User: My minibinder covers a methionine-rich sheet and its neighboring loops on the copper chaperone PCu(A)C from Hydrogenophilaceae.

Target: MEMTRFVVRRNLLAWLVVGAVAGVTATAHAQAPVTITDPWVRATVPGQKATGAFLQITAHEAVTLVGGKTPVAPVVEIHEMKMVGDRMQMRALPNGLAIGAGQTVALEPGGYHVMLIDLPKAVEVGQKVPLTLTFTTTNGERLDVDIEAEVRPLGRMGRPMSHGGLGHGPQR

Starting binder: MLSRRERRMKQLMEFMWDFMMGKMQYKSGRMTKEQFRRFLKALDREFRRYFREDFDFRAFFYYFFFRQ

Predicted starting complex, target first:
């Protein structure tokens, strides 16, 4: 007789414990591994088949930017451009761009950028460009981050970068 | 917080980047010579708007332009 009441009492306590665990797990999520700010794309003139996307990445944990995709271009690559003496040098980064925990990296003209290649249509001011950036984490997981970039005219400087993301150690 | 000189240099890098993109597309055959000439005219028009009275920056950009 007592064992039957004990079983019912255990079932009620188990339900209360399960509910508490579910509530805790719902609130314990860490912040997103990256934050993307100020995304924009350079407008094209007639005849251009490639352009660049630019933005700031703040990594809350160590990640590597390894690629991206967009409906406006079949090929997306991560590139670096820099001035060496009086010559501009550009290269693809086939292994991506490593970003340390707590770092902010600016993708900007004359530096790192996302190349959009083989554009079937012009990219024009007033359009919004959907862009997915693909990262890998230190544990090997893939992370896709969806953003929407505004289009800026030829020769227009991007929104002032927050160099208040500090002179990041990796740029030394 | 960028100084005035730093902002002007970043603006110059915008035009240098745009030029290199046009040149690469022309050299790879993605643009015709006529399309590239039209691109250069559009780029030069915007450049002169930003550096209208900055003759040292204009001289440097055209020197850079011919070096590439």
């Amino acid at each position: 007789m007592e064992m039957t009441r004990f079983v019912v009492r255990r079932n009620l306590l188990a339900w209360l414990v399960v509910g508490a665990v579910a509530g805790v797990t719902a609130t314990a999520h860490a912040q997103a591994p990256v934050t993307i700010t100020d995304p924009w794309v350079r407008a094209t003139v007639p005849g251009q088949k490639a352009t660049g996307a630019f933005l700031q990445i703040t990594a809350h944990e160590a990640v590597t930017l390894v690629g991206g995709k967009t409906p406006v271009a079949p090929v997306v690559e991560i590139h670096e451009m820099k001035m060496v003496g009086d010559r501009m040098q550009m290269r693809a980064l086939p292994n991506g761009l490593a970003i340390g925990a707590g770092q902010t990296v600016a993708l900007e003209p004359g530096g790192y950028h996302v190349m959009l290649i083989d554009l079937p249509k012009a990219v024009e001011v007033g359009q919004k460009v959907p862009l997915t950036l693909t990262f890998t984490t230190t544990n090997g997981e893939r992370l896709d981050v969806d953003i929407e970039a505004e289009v800026r005219p030829l020769g227009r400087m991007g929104r002032p970068m927050s160099h208040g993301g500090l002179g990041h150690g990796p740029q030394r | 917080m960028l100084s005035r000189r730093e902002r002007r240099m970043k603006q110059l890098m915008e035009f240098m980047w745009d030029f290199m993109m046009g040149k690469m597309q022309y050299k790879s055959g993605r643009m015709t010579k006529e399309q590239f000439r039209r691109f250069l005219k559009a780029l030069d028009r915007e450049f002169r708007r930003y550096f209208r009275e900055d003759f040292d920056f204009r001289a440097f950009f055209y020197y850079f332009f011919f070096r590439q």

How do they meet?

Advisor: The binder's first helix crosses the sheet, setting W17 among target F54, M81 and H113, while binder E14 and D18 form salt bridges with target R42. The other two helices reach the edges of this patch. All structures and effects here, whether gains, losses or ties, are computed rather than measured.

User: Each step builds on the best design so far. What does F15P+E46Q do?

Advisor: It is predicted to destabilize the complex and is dropped. Binder position 15 loses its contact with target G155, while 46 stays peripheral. Proline may distort the first helix, though this step doesn't separate the changes.

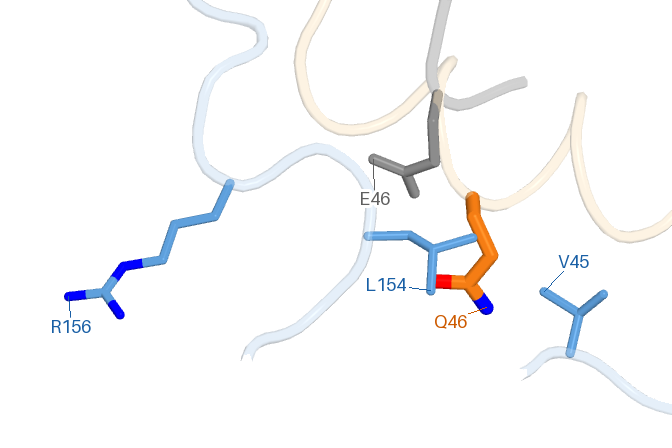
E46Q near target V45, L154 and R156, with the old side chain gray, the new one orange and target residues blue. Dashes in these pictures mark polar contacts in a single prediction; some don't hold up in repeat predictions, and the text doesn't count them.

User: And F15L alone?

Advisor: Predicted stability falls, so F15 stays. Leucine only grazes target G155, suggesting that the flat aromatic ring covers this loop better.

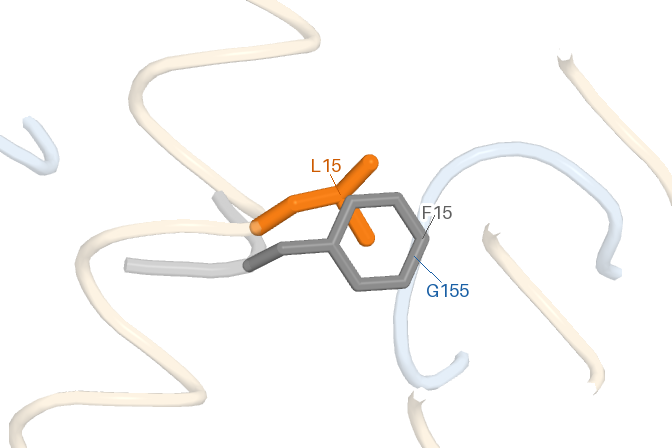
F15L beside target G155.

User: What about Q11W+W17I+D18E+Q68H?

Advisor: This set is predicted to destabilize the complex greatly and is discarded. It replaces the central tryptophan and an aspartate paired with target R42, but the new arrangement is too uncertain for contacts to explain the loss.

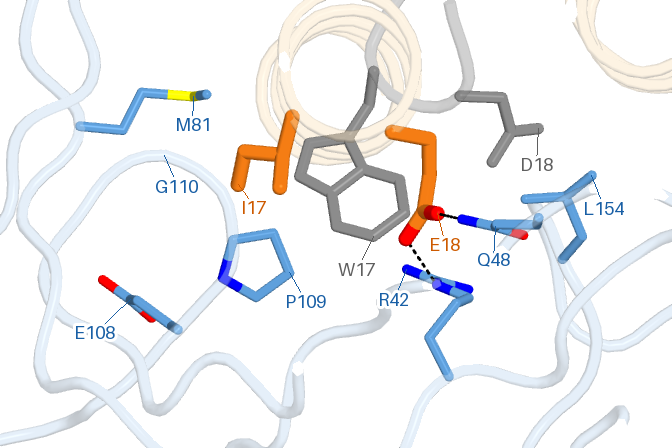
W17I+D18E with target residues including R42, M81 and P109.

User: How does M31I fare?

Advisor: It is predicted to stabilize the complex and is carried forward. In the loop after the binder's first helix, methionine rests against target G47 and Q48, whereas isoleucine only brushes them and K49. Other contacts come and go without clearly explaining the gain.

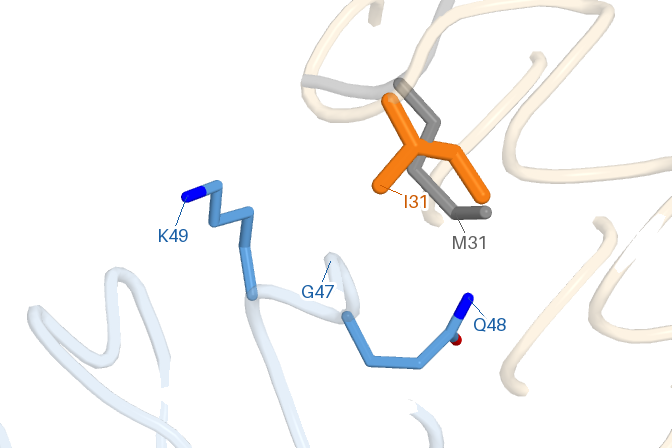
M31I beside target G47, Q48 and K49.

User: What happens with A42G?

Advisor: A large destabilization is predicted, so alanine remains. Its light contacts with target V45 and L154 vanish, and the binder shifts. Flexible glycine may weaken the second helix.

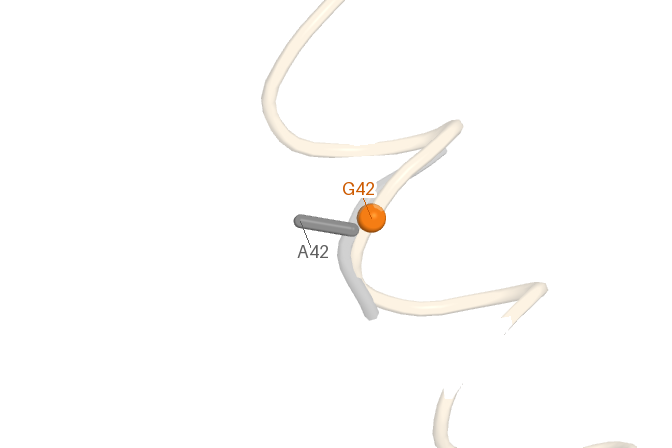
A42G, with the old binder overlaid on the new pose.

User: And Q11L+W17F?

Advisor: The pair is predicted to destabilize the complex and is not kept. Binder position 11 trades a hydrogen bond to the target's G155 backbone for contact with L154. Binder F17 occupies the tryptophan's site but loses its hydrogen bond to target H113. Either change could be responsible.

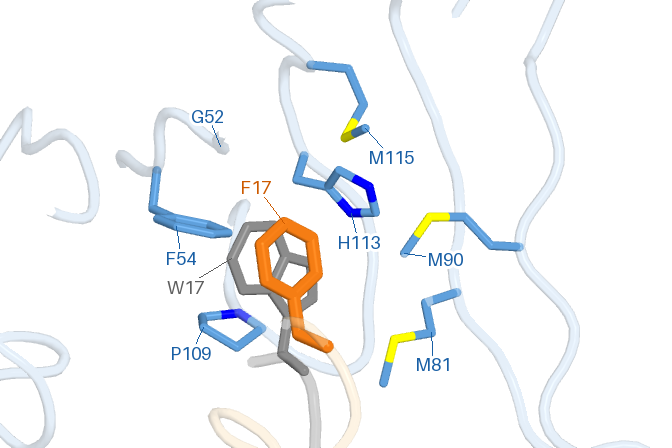
W17F among target residues including F54, M81 and H113.

User: What does R8Q+F51I+D54E+F64T do?

Advisor: Predicted stability is about unchanged, and the best design so far stands. The first three positions have no lasting target contact beforehand. In the third helix, threonine gives up phenylalanine's contacts with target M83 and M88, which therefore seem dispensable here.

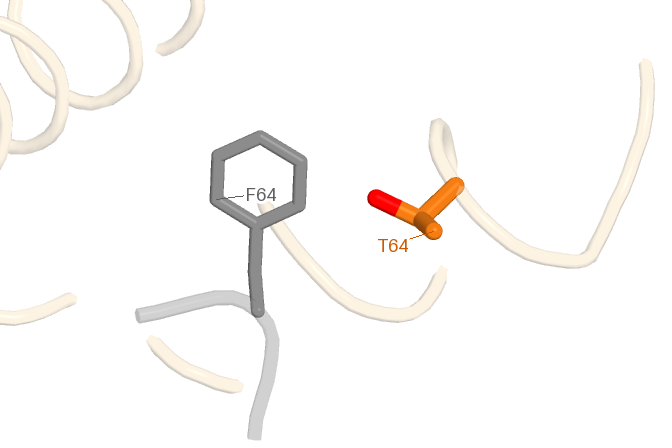
F64T, with the old binder superimposed on the new pose.

User: How about E14D+Q68N?

Advisor: The prediction is a less stable complex, so neither is adopted. Binder D14 keeps the salt bridge to target R42 but loses target R156 and M157, perhaps through shorter reach. At the binder's end, N68 still hydrogen-bonds to the target's M88 backbone.

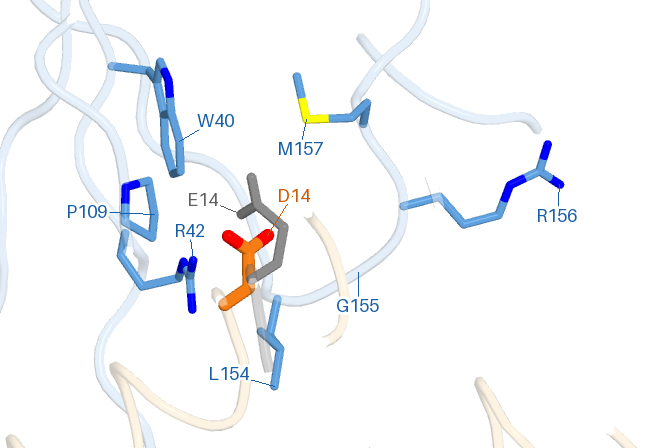
E14D near target R42, P109, R156 and M157.

User: And Q25Y?

Advisor: It is predicted to destabilize the complex sharply and is dropped. Glutamine, late in the first helix, hydrogen-bonds to the backbone of target K49 and A50. Tyrosine exchanges the A50 bond for bonds to target D118, but the binder moves and sheds contacts elsewhere. The ring may be too bulky for this edge.

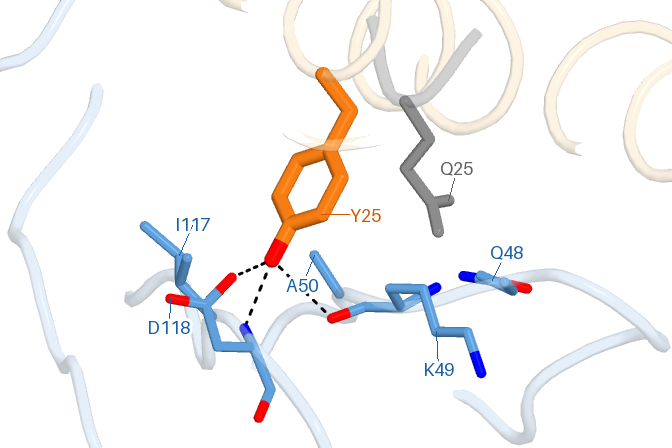
Q25Y near target K49, A50 and D118.

User: What comes of M13E+F15Y+E53F+D54N?

Advisor: A much less stable complex is predicted, and the set is left behind. Binder Y15 loses target G155, while positions 53 and 54 stay off the interface. Binder E13 puts a charge against target G110 in largely nonpolar surroundings, one possible cost.

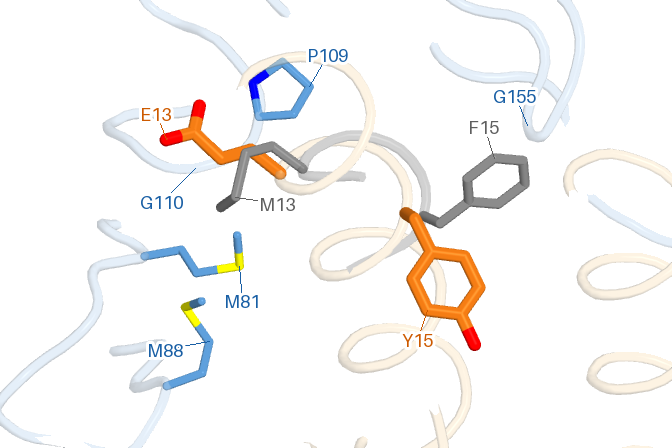
M13E+F15Y with target M81, M88, P109, G110 and G155.

User: What about K10E+M24Y+F39L+F64L?

Advisor: Together they are predicted to destabilize the complex severely, so none stays. Binder Y24 leaves target M115 for E77 and H79, while binder L39 loses phenylalanine's contacts with target V45 and L154. The whole binder shifts, and no single change can be blamed.

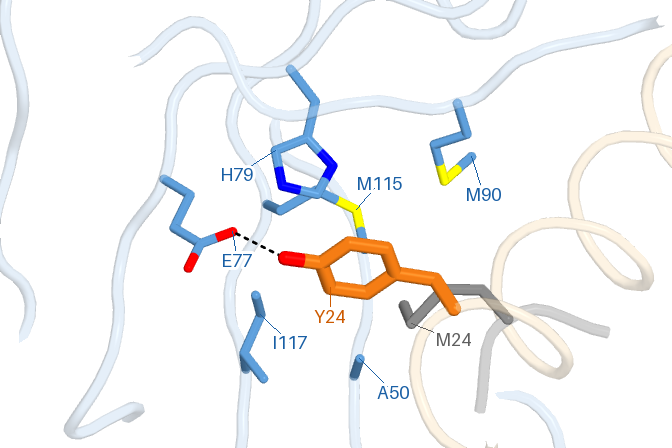
M24Y near target E77, H79 and M115.

User: And W17F+Q25L?

Advisor: This pair is predicted to stabilize the complex, giving a new best design so far. Binder F17 again sits among target F54, M81 and M90 and reaches M115. Binder L25 lies against target K49 and A50 without glutamine's hydrogen bonds. The binder resettles, bringing its E14 against target W40. Since W17F also appears in a losing pair, its partner change seems to matter.

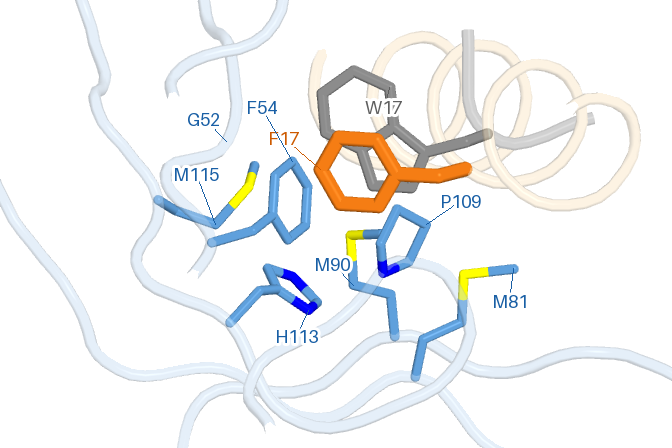
W17F among target F54, M81, M90 and M115.

User: What does Y50N do?

Advisor: Its predicted effect is roughly neutral, and it is not adopted at this step. In the second helix, tyrosine's packing along target L154, G155 and R156 gives way to a hydrogen bond with the R156 backbone, possibly an even trade.

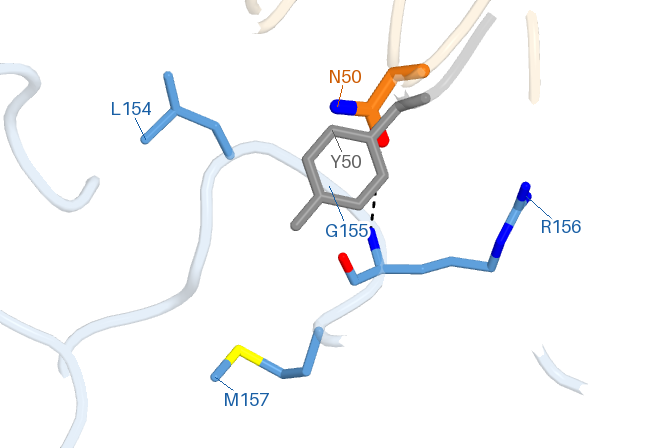
Y50N beside target L154, G155, R156 and M157.

User: How does E14F+F15Q+M20T+F64W fare?

Advisor: Destabilization is predicted, so the set is discarded. Binder F14 still touches target R42 but cannot form a salt bridge, Q15 loses target L154, and T20 leaves target M81 and M88 for Q89 and M90. Any of these could contribute.

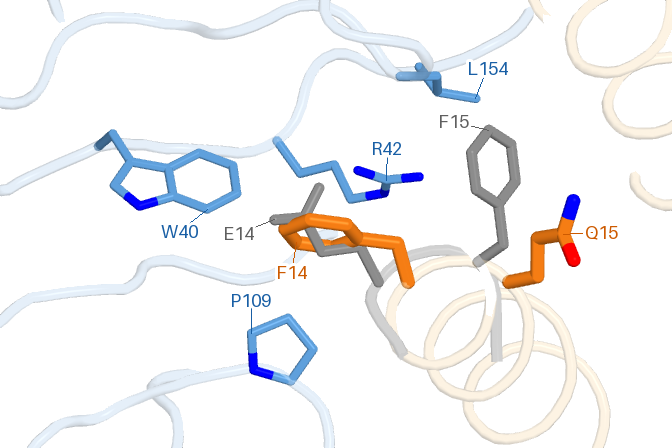
E14F+F15Q with target W40, R42, P109 and L154.

User: And M21A+K27R+Y50N+F61W?

Advisor: The combination is predicted to stabilize the complex, and all four are kept. Binder A21 retains only target M115 from methionine's broad contacts, while binder D18 gains a hydrogen bond to target Q48 and binder M20 meets target M90. A smaller side chain may let the helix settle, but that is not isolated. Binder N50 touches target G155, and binder R27 and W61 make no lasting target contact.

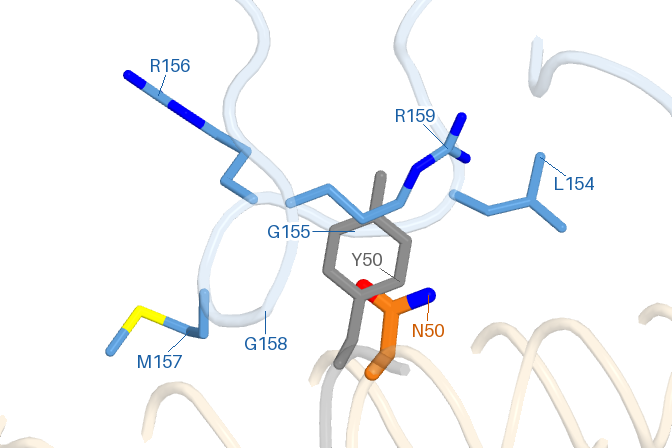
Y50N beside the target stretch from L154 to R159.

User: What about E14I+F17V+R30K+N50Q?

Advisor: It is predicted to destabilize the complex strongly and is dropped. Binder I14 loses the salt bridge to target R42, and V17 no longer reaches target F54, M90 or M115. Binder K30 keeps the bridge to target D118 and Q50 still meets target G155, so the first two changes look likelier causes.

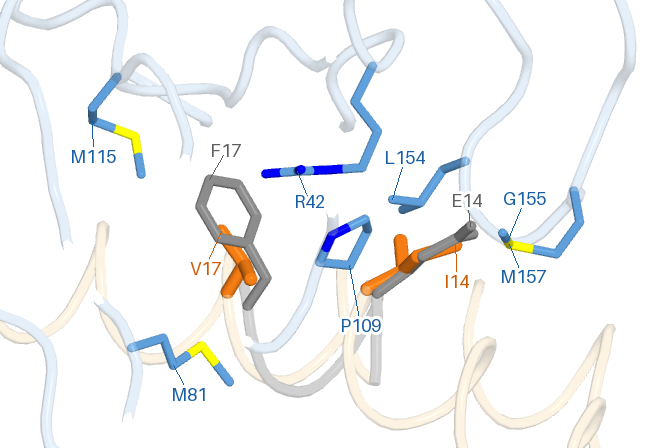
F17V+E14I with target residues including R42, M81 and M115.

User: Which design is best overall?

Advisor: The one carrying W17F+M21A+Q25L+K27R+M31I+Y50N+F61W, predicted to form a far more stable complex than the starting binder.

Its sequence: MLSRRERRMKQLMEFMFDFMAGKMLYRSGRITKEQFRRFLKALDREFRRNFREDFDFRAFWYYFFFRQ

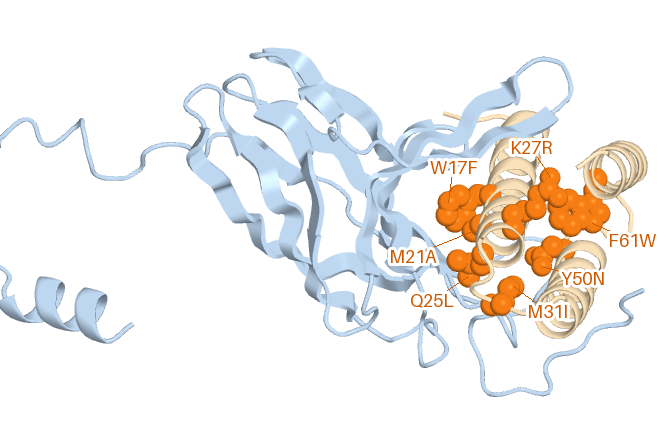
The final complex, with the target pale blue, the binder pale orange and side chains that differ from the start as orange spheres.

User: What does this target want from a binder?

Advisor: The predictions favor a first helix with an aromatic ring at 17, nestled among target F54, M81, M90 and M115, and acidic residues at 14 and 18 facing target R42. They favor phenylalanine at binder 15 and isoleucine at 31. Binder M20, A21, M24 and L25 extend the nonpolar face, although the support for these comes from combined changes. Around the rim, binder F39 and A42 cover the target loop at V45, while binder R30 pairs with target D118. Positions 50 and 64 of the binder appear more tolerant.

The predictions disfavor leucine at binder 15, tyrosine at 25 and glycine at 42, each tested alone. With less certainty, they also argue against proline in the first helix, branched aliphatic residues at 17, and shortening or neutralizing the glutamate at 14.